Researcher: The target is a MafI family immunity protein, with this sequence: MARPCSPPCREIVSMPAAYPSLTRALAEALVDVLWFIDGCEDEQMDPDDAVKVLEGVAYIVSNLSREQRDEFLDLLGTMAREEADPSRRAFLEEFPDDFGLVEDAV

The starting binder is: QFHKVYELLKYYDRFGPKEKKRFKKRFNKIIELISLLKKNKSLSIKRRKKLKRAIKWRYKFLKRYVKRALKQ

Backbone model:
Amino acid sequence: MARPCSPPCREIVSMPAAYPSLTRALAEALVDVLWFIDGCEDEQMDPDDAVKVLEGVAYIVSNLSREQRDEFLDLLGTMAREEADPSRRAFLEEFPDDFGLVEDAV
Amino acid sequence: QFHKVYELLKYYDRFGPKEKKRFKKRFNKIIELISLLKKNKSLSIKRRKKLKRAIKWRYKFLKRYVKRALKQ
């Protein structure tokens, strides 16, 4: 017996994207915001505020499941390989360690 | 692990007065946080991780500041 609810699945409402997936698009948006914050001068953003925001994101990211973490790592790797700007590419390459996606081997 | 912040002191004498003041303030804050991490044995694992990340970010900001100031 079918449920009386008829909401469309989110996938059905999705449009063809310029990005390979919604997850990729959201990851790129997150990186853009964090890149902006990471690059701010003291006159643009108080370092105490910048650290607070970056720590907040790192907390969320550190609570991802192993499967989610691996997916995000793959996305970050792809973005880094495609990044033309050396400084932004370095930010992407350092991102896993900086935001707690990489656990210590020991 | 936090040894790298002390290496930045070698550049201190190259700064002008304004840059020295800003560097000192930011450097001393990092040292304060490192001291809290070493001395406070009652910190939870989560709070210790948060403090370590804060120290890491502040070090990156200070290193970038030094690099920019030396280009002048």
């Amino acid at each position: 017996m079918a449920r009386p609810c008829s909401p469309p699945c989110r996938e059905i409402v999705s449009m063809p994207a310029a990005y390979p997936s919604l997850t990729r698009a959201l990851a790129e948006a997150l990186v853009d915001v964090l890149w902006f914050i990471d690059g701010c001068e003291d006159e643009q953003m108080d370092p105490d505020d910048a650290v607070k925001v970056l720590e907040g994101v790192a907390y969320i990211v550190s609570n991802l499941s192993r499967e989610q973490r691996d997916e995000f790592l793959d996305l970050l790797g792809t973005m880094a390989r495609e990044e033309a700007d050396p400084s932004r590419r370095a930010f992407l390459e350092e991102f896993p360690d900086d935001f707690g996606l990489v656990e210590d081997a020991v | 692990q936090f040894h790298k912040v002390y290496e930045l002191l070698k550049y201190y004498d190259r700064f002008g007065p304004k840059e020295k003041k800003r560097f000192k303030k930011r450097f001393n804050k990092i040292i304060e946080l490192i001291s809290l991490l070493k001395k406070n044995k009652s910190l939870s694992i989560k709070r210790r991780k948060k403090l370590k990340r804060a120290i890491k970010w502040r070090y990156k900001f200070l290193k970038r500041y030094v690099k920019r100031a030396l280009k002048q």

Modeller: All structures and binding outcomes here are computed, not measured.

Researcher: The starting binder is our reference. Its F61, in helix 3, rests against target A50, V51 and L54. Gain, loss or no change from F61Q?

Modeller: No appreciable change is predicted, so the reference stays. Glutamine only grazes target P47, A50 and V51, which suggests that the ring's hydrophobic packing is dispensable here.

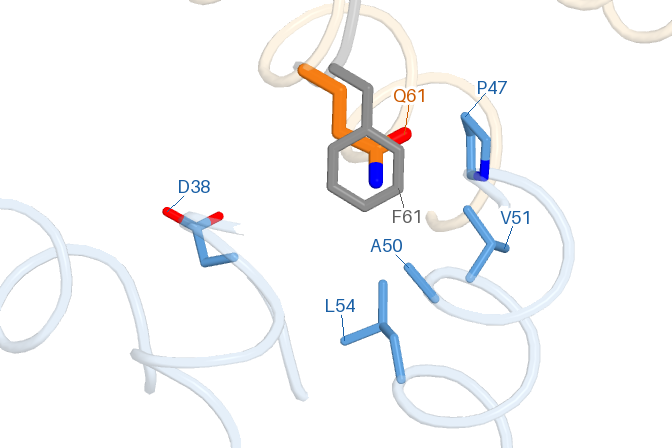
F61Q beside target D38, P47, A50, V51 and L54, with the old side chain gray, the new one orange and target residues blue. Here and below, any dashes link polar atoms that lie close in one sampled model; the text follows the consensus of the predictions, so the two can differ.

Researcher: Binder K60 forms salt bridges with target E94 and D98. Does the K60T variant improve binding?

Modeller: No, a regression is predicted. No reliable pose emerges, but threonine is short and neutral, so it probably cannot replace lysine's pairing with those acids.

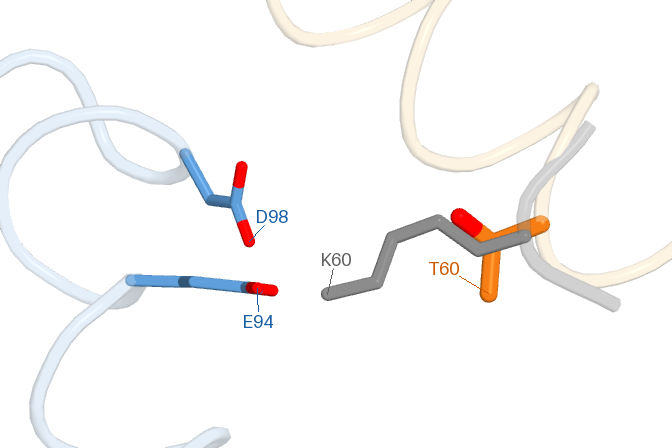
K60T with target E94 and D98.

Researcher: Binder W57 lies against target L54, D98 and F99, while binder R68 contacts target E41 and pairs with its charge. Does binding rise after W57N with R68K?

Modeller: No, it is predicted to fall, and the bound arrangement is uncertain. Lysine preserves the charge, whereas asparagine gives up a broad aromatic surface. That makes W57N the likelier cause, though this variant cannot separate them.

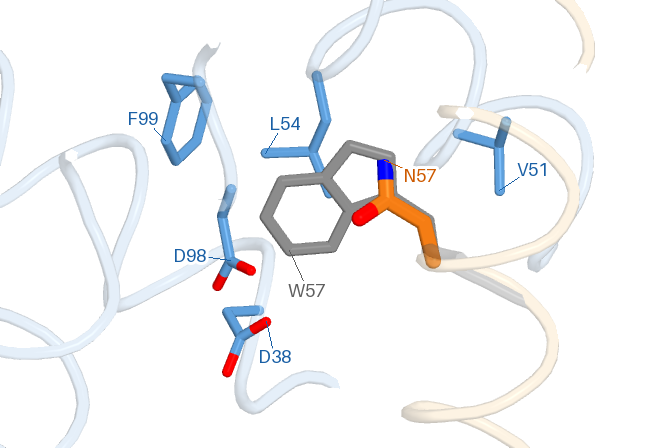
W57N, with the variant overlaid on the reference pose, near target D38, V51, L54, D98 and F99.

Researcher: In what direction, if any, would W57N with F61H move binding? Both original rings touch target L54.

Modeller: Sharply downward in the prediction, with no dependable pose. Making both neighbours more polar may leave too little to cover the target's hydrophobic patch, but neither mutation's share is isolated.

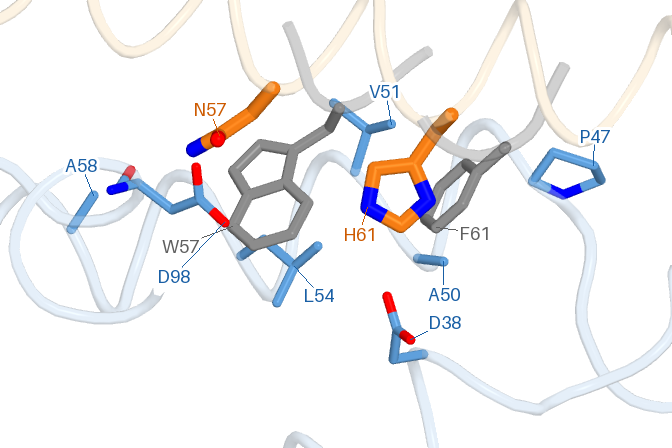
W57N and F61H with target D38, P47, A50, V51, L54, A58 and D98.

Researcher: Back to the binder lysine that pairs with target E94 and D98. Gain, loss or no change from K60F?

Modeller: A large predicted loss. The new contacts cannot be placed reliably. Like threonine, phenylalanine removes the positive charge, and a bulky nonpolar ring may be even less suitable beside carboxylates.

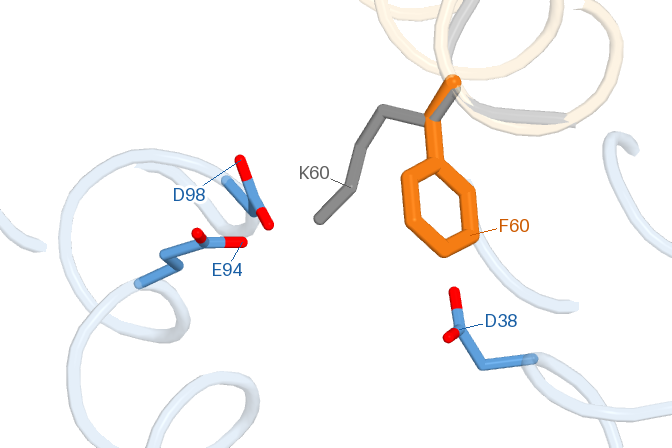
K60F, with the variant overlaid on the reference pose, near target D38, E94 and D98.

Researcher: F61Y adds a hydroxyl to the ring facing target A50, V51 and L54. Is this variant an improvement?

Modeller: No, predicted binding is about the same, and F61 stays. Tyrosine hydrogen-bonds to target D38 and packs against D38, V51 and L54, while binder W57 gains contact with target V51. The new hydrogen bond may merely repay the cost of taking its partners out of water.

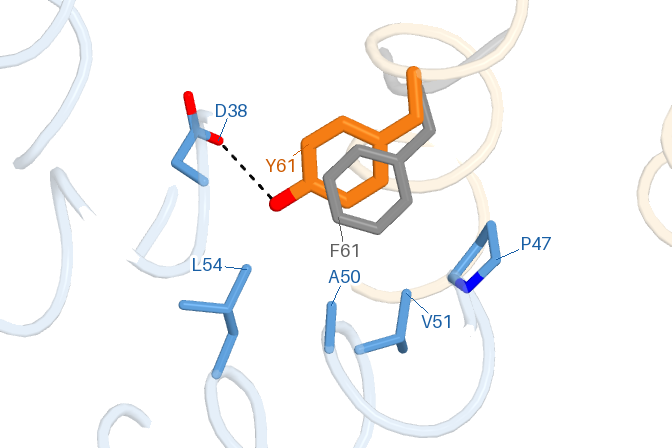
F61Y with target D38, P47, A50, V51 and L54.

Researcher: Binder R64 holds target D38 through a salt bridge and a hydrogen bond to its backbone. Does binding rise after R64S?

Modeller: No, computed binding falls. The pose is unresolved, but serine has no charge and probably lacks the reach to keep that hydrogen bond.

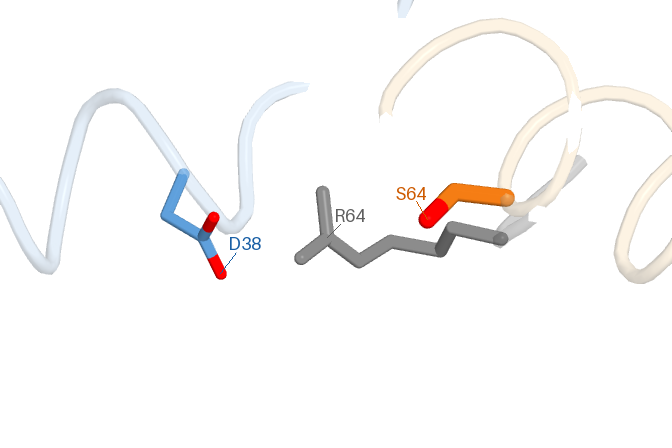
R64S with target D38.

Researcher: Binder R58 makes a salt bridge with target D48 and leans on V51. Which way, if any, would R58Y move binding?

Modeller: Upward in the prediction, so this variant becomes the reference. Tyrosine hydrogen-bonds to target D48 and packs against P47, D48 and V51. Its ring plausibly covers this surface better while its hydroxyl keeps a polar link. Elsewhere, binder R53 gains a salt bridge with target E55, and binder W57 trades contact with target D98 for V51.

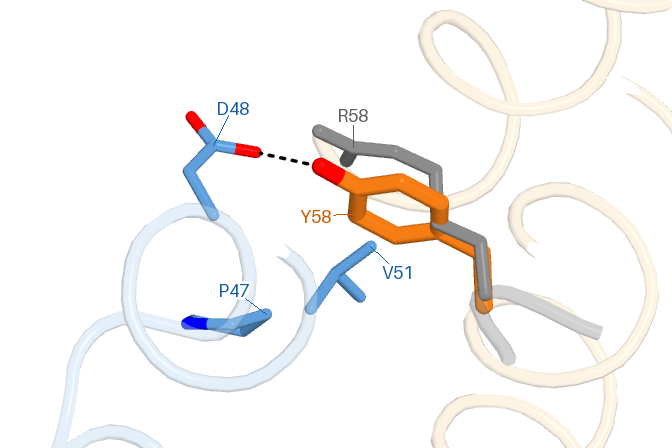
R58Y with target P47, D48 and V51.

Researcher: Binder K60 now pairs with target D38 and E94, and binder F61 touches target D38, A50, V51 and L54. Gain, loss or no change from K60I with F61A?

Modeller: A large loss is predicted, without a trustworthy pose. This fits the earlier cost of removing the charge at position 60, although losing the neighbouring ring may also contribute.

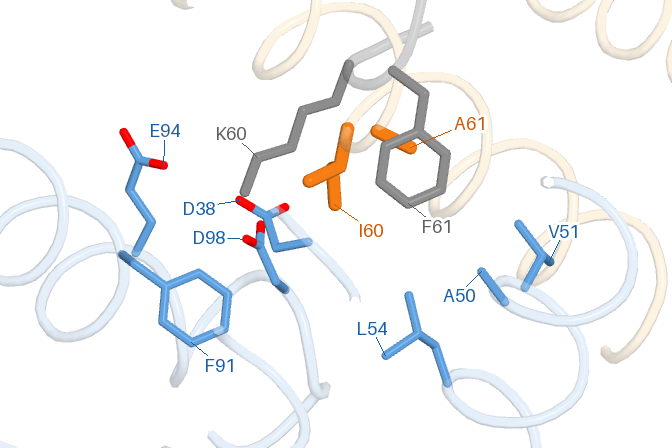
K60I and F61A with target D38, A50, V51, L54, F91, E94 and D98.

Researcher: Binder R68 sits against target E41 in a salt bridge. Does R68Y improve binding?

Modeller: No, modelled binding is neither better nor worse, so the reference is unchanged. Tyrosine merely brushes target E43. The lost bridge seems to contribute little, perhaps because water competes for it near the end of the binder's helix.

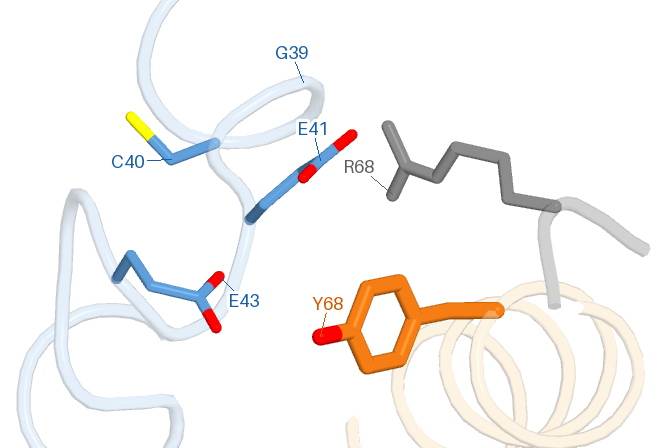
R68Y with target G39, C40, E41 and E43.

Researcher: Binder K49 hardly reaches target E103, and binder A54 makes a backbone hydrogen bond to target E55. Does binding rise after K49Q with A54S?

Modeller: Yes, it is predicted to rise, and both mutations enter the reference. Q49 only skims target D104, and S54 lightly touches target V51 and E55. Farther along, binder R64 loses its salt bridge with target D38 but gains contact with G39 and a hydrogen bond to the C40 backbone. The local contacts do not explain the gain, and neither mutation can be credited alone.

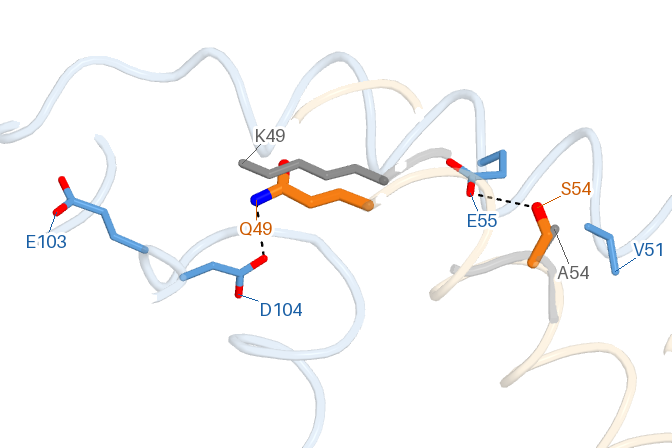
K49Q and A54S with target V51, E55, E103 and D104.

Researcher: Binder W57 now nestles among target V51, L54, E55, D98 and F99. In what direction, if any, would W57R move binding?

Modeller: Steeply downward in the prediction, with no reliable placement. Despite the nearby acids, positive charge seems a poor substitute for tryptophan's broad ring. Both W57N variants are consistent with a need for that packing surface.

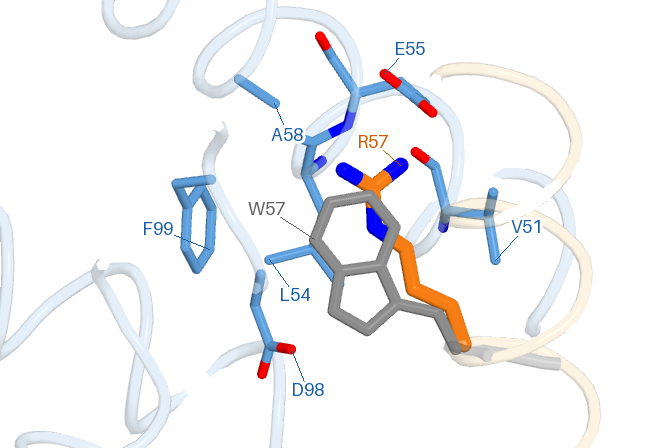
W57R, with the variant overlaid on the reference pose, near target V51, L54, E55, A58, D98 and F99.

Researcher: Binder R53 pairs with target E55 and rests on A58. Gain, loss or no change from R53P?

Modeller: A predicted loss. Proline makes only a glancing contact with target D98, and binder K50 no longer packs against target E55. Besides removing a salt bridge, proline may distort the helix because it has no backbone NH to donate.

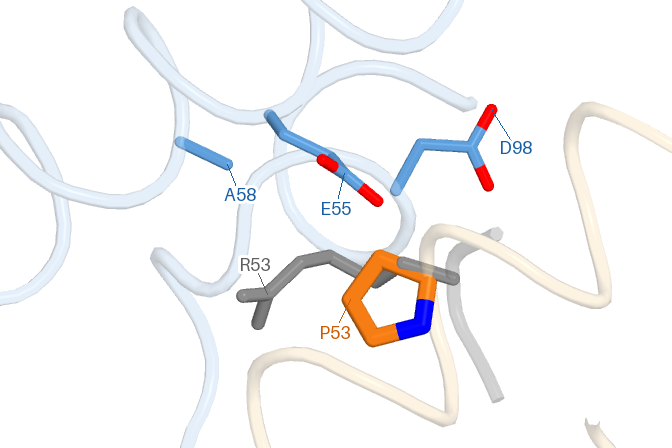
R53P with target E55, A58 and D98.

Researcher: Binder K46 just brushes target N63, as binder S54 does target V51 and E55. Is K46L with S54F an improvement?

Modeller: No, a large regression is predicted. L46 finds no lasting contact, while F54 packs against target V51 and E55. Binder K60 gains a salt bridge with target D98, but binder R53 and R64 lose their packing against target A58 and G39, respectively. The bulky ring may shift the helix, although an effect of K46L cannot be excluded.

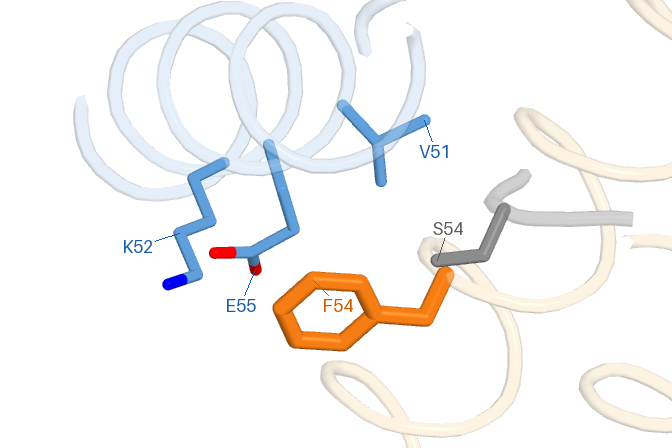
S54F with target V51, K52 and E55.

Researcher: Binder Q49 has only a faint contact with target D104. Does binding rise after Q49N?

Modeller: Yes, computed binding rises, making this the reference. Asparagine lies against target E103 and hydrogen-bonds to it, and binder R53 gains a salt bridge to the same residue. Shortening the side chain by one carbon probably positions the amide better.

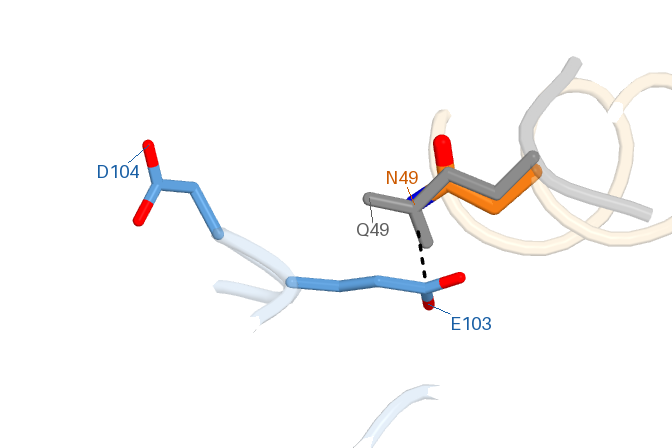
Q49N with target E103 and D104.

Researcher: Binder R64 now hydrogen-bonds to the backbones of target D38 and C40 and pairs with E41. Which way, if any, would R64K move binding?

Modeller: Downward in the prediction. Lysine keeps only the bond to the target D38 backbone. Binder F61 gains contact with target P47, but binder N49 loses its hydrogen bond to target E103, and binder R53 its contact with target F99. Charge alone seems insufficient: arginine's branched tip can engage several partners in a way that neither lysine nor serine is likely to match.

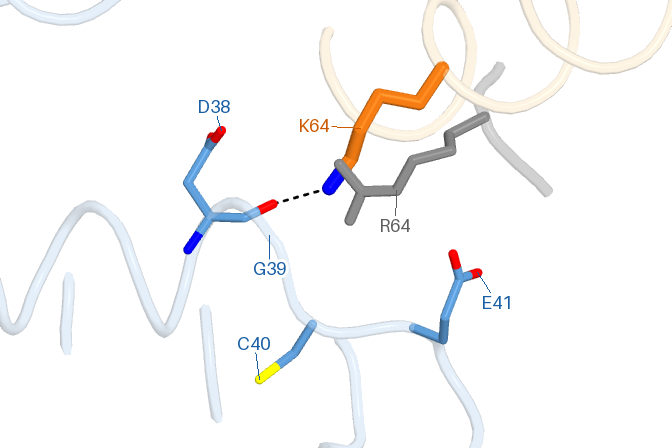
R64K with target D38, G39, C40 and E41.

Researcher: Binder R68 rests against target E41 and forms salt bridges with E41 and E43. Gain, loss or no change from R68K?

Modeller: Essentially no predicted change, so R68 stays. Lysine keeps those bridges without the packing, and binder R53 loses contact with target F99. Together with R68Y, this suggests a tolerant position, and it points further toward W57N as the cause of the earlier loss when paired with R68K.

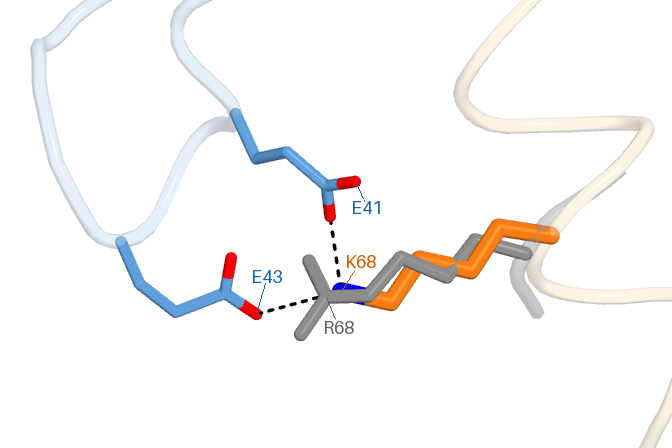
R68K with target E41 and E43.

Researcher: Which design is best overall?

Modeller: The one carrying R58Y, A54S and N49, reached through K49Q and then Q49N. It is predicted to bind far better than the starting binder, with a confidently modelled interface.

Its sequence is: QFHKVYELLKYYDRFGPKEKKRFKKRFNKIIELISLLKKNKSLSIKRRNKLKRSIKWYYKFLKRYVKRALKQ

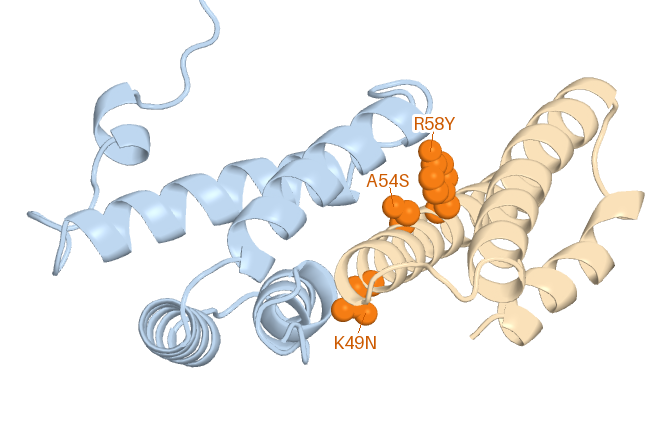
The whole final complex, with the target pale blue, the binder pale orange and side chains that differ from the start shown as orange spheres.

Researcher: What does this target want from a binder?

Modeller: The predictions favor a helix that sets aromatic side chains against the hydrophobic patch around target V51, L54 and F99, with long basic side chains reaching the surrounding acids. On the binder, that means tryptophan at 57 for broad packing and tyrosine at 58 to combine packing with a hydrogen bond to target D48. Around them, the favored residues are lysine at 60 for acids such as target D38, arginine at 53 for target E55 and E103, and arginine at 64 for the target stretch from D38 to E41. Asparagine at binder position 49 suits target E103, and a small residue appears preferable at binder position 54, though that evidence comes only from paired mutations.

Binder positions 61 and 68 are more forgiving: glutamine or tyrosine at 61, and tyrosine or lysine at 68, leave predicted binding about level. The predictions argue against replacing W57 with a polar or charged residue, removing the charge at 60, shortening R64, putting proline at 53 and, less certainly, adding bulk at 54.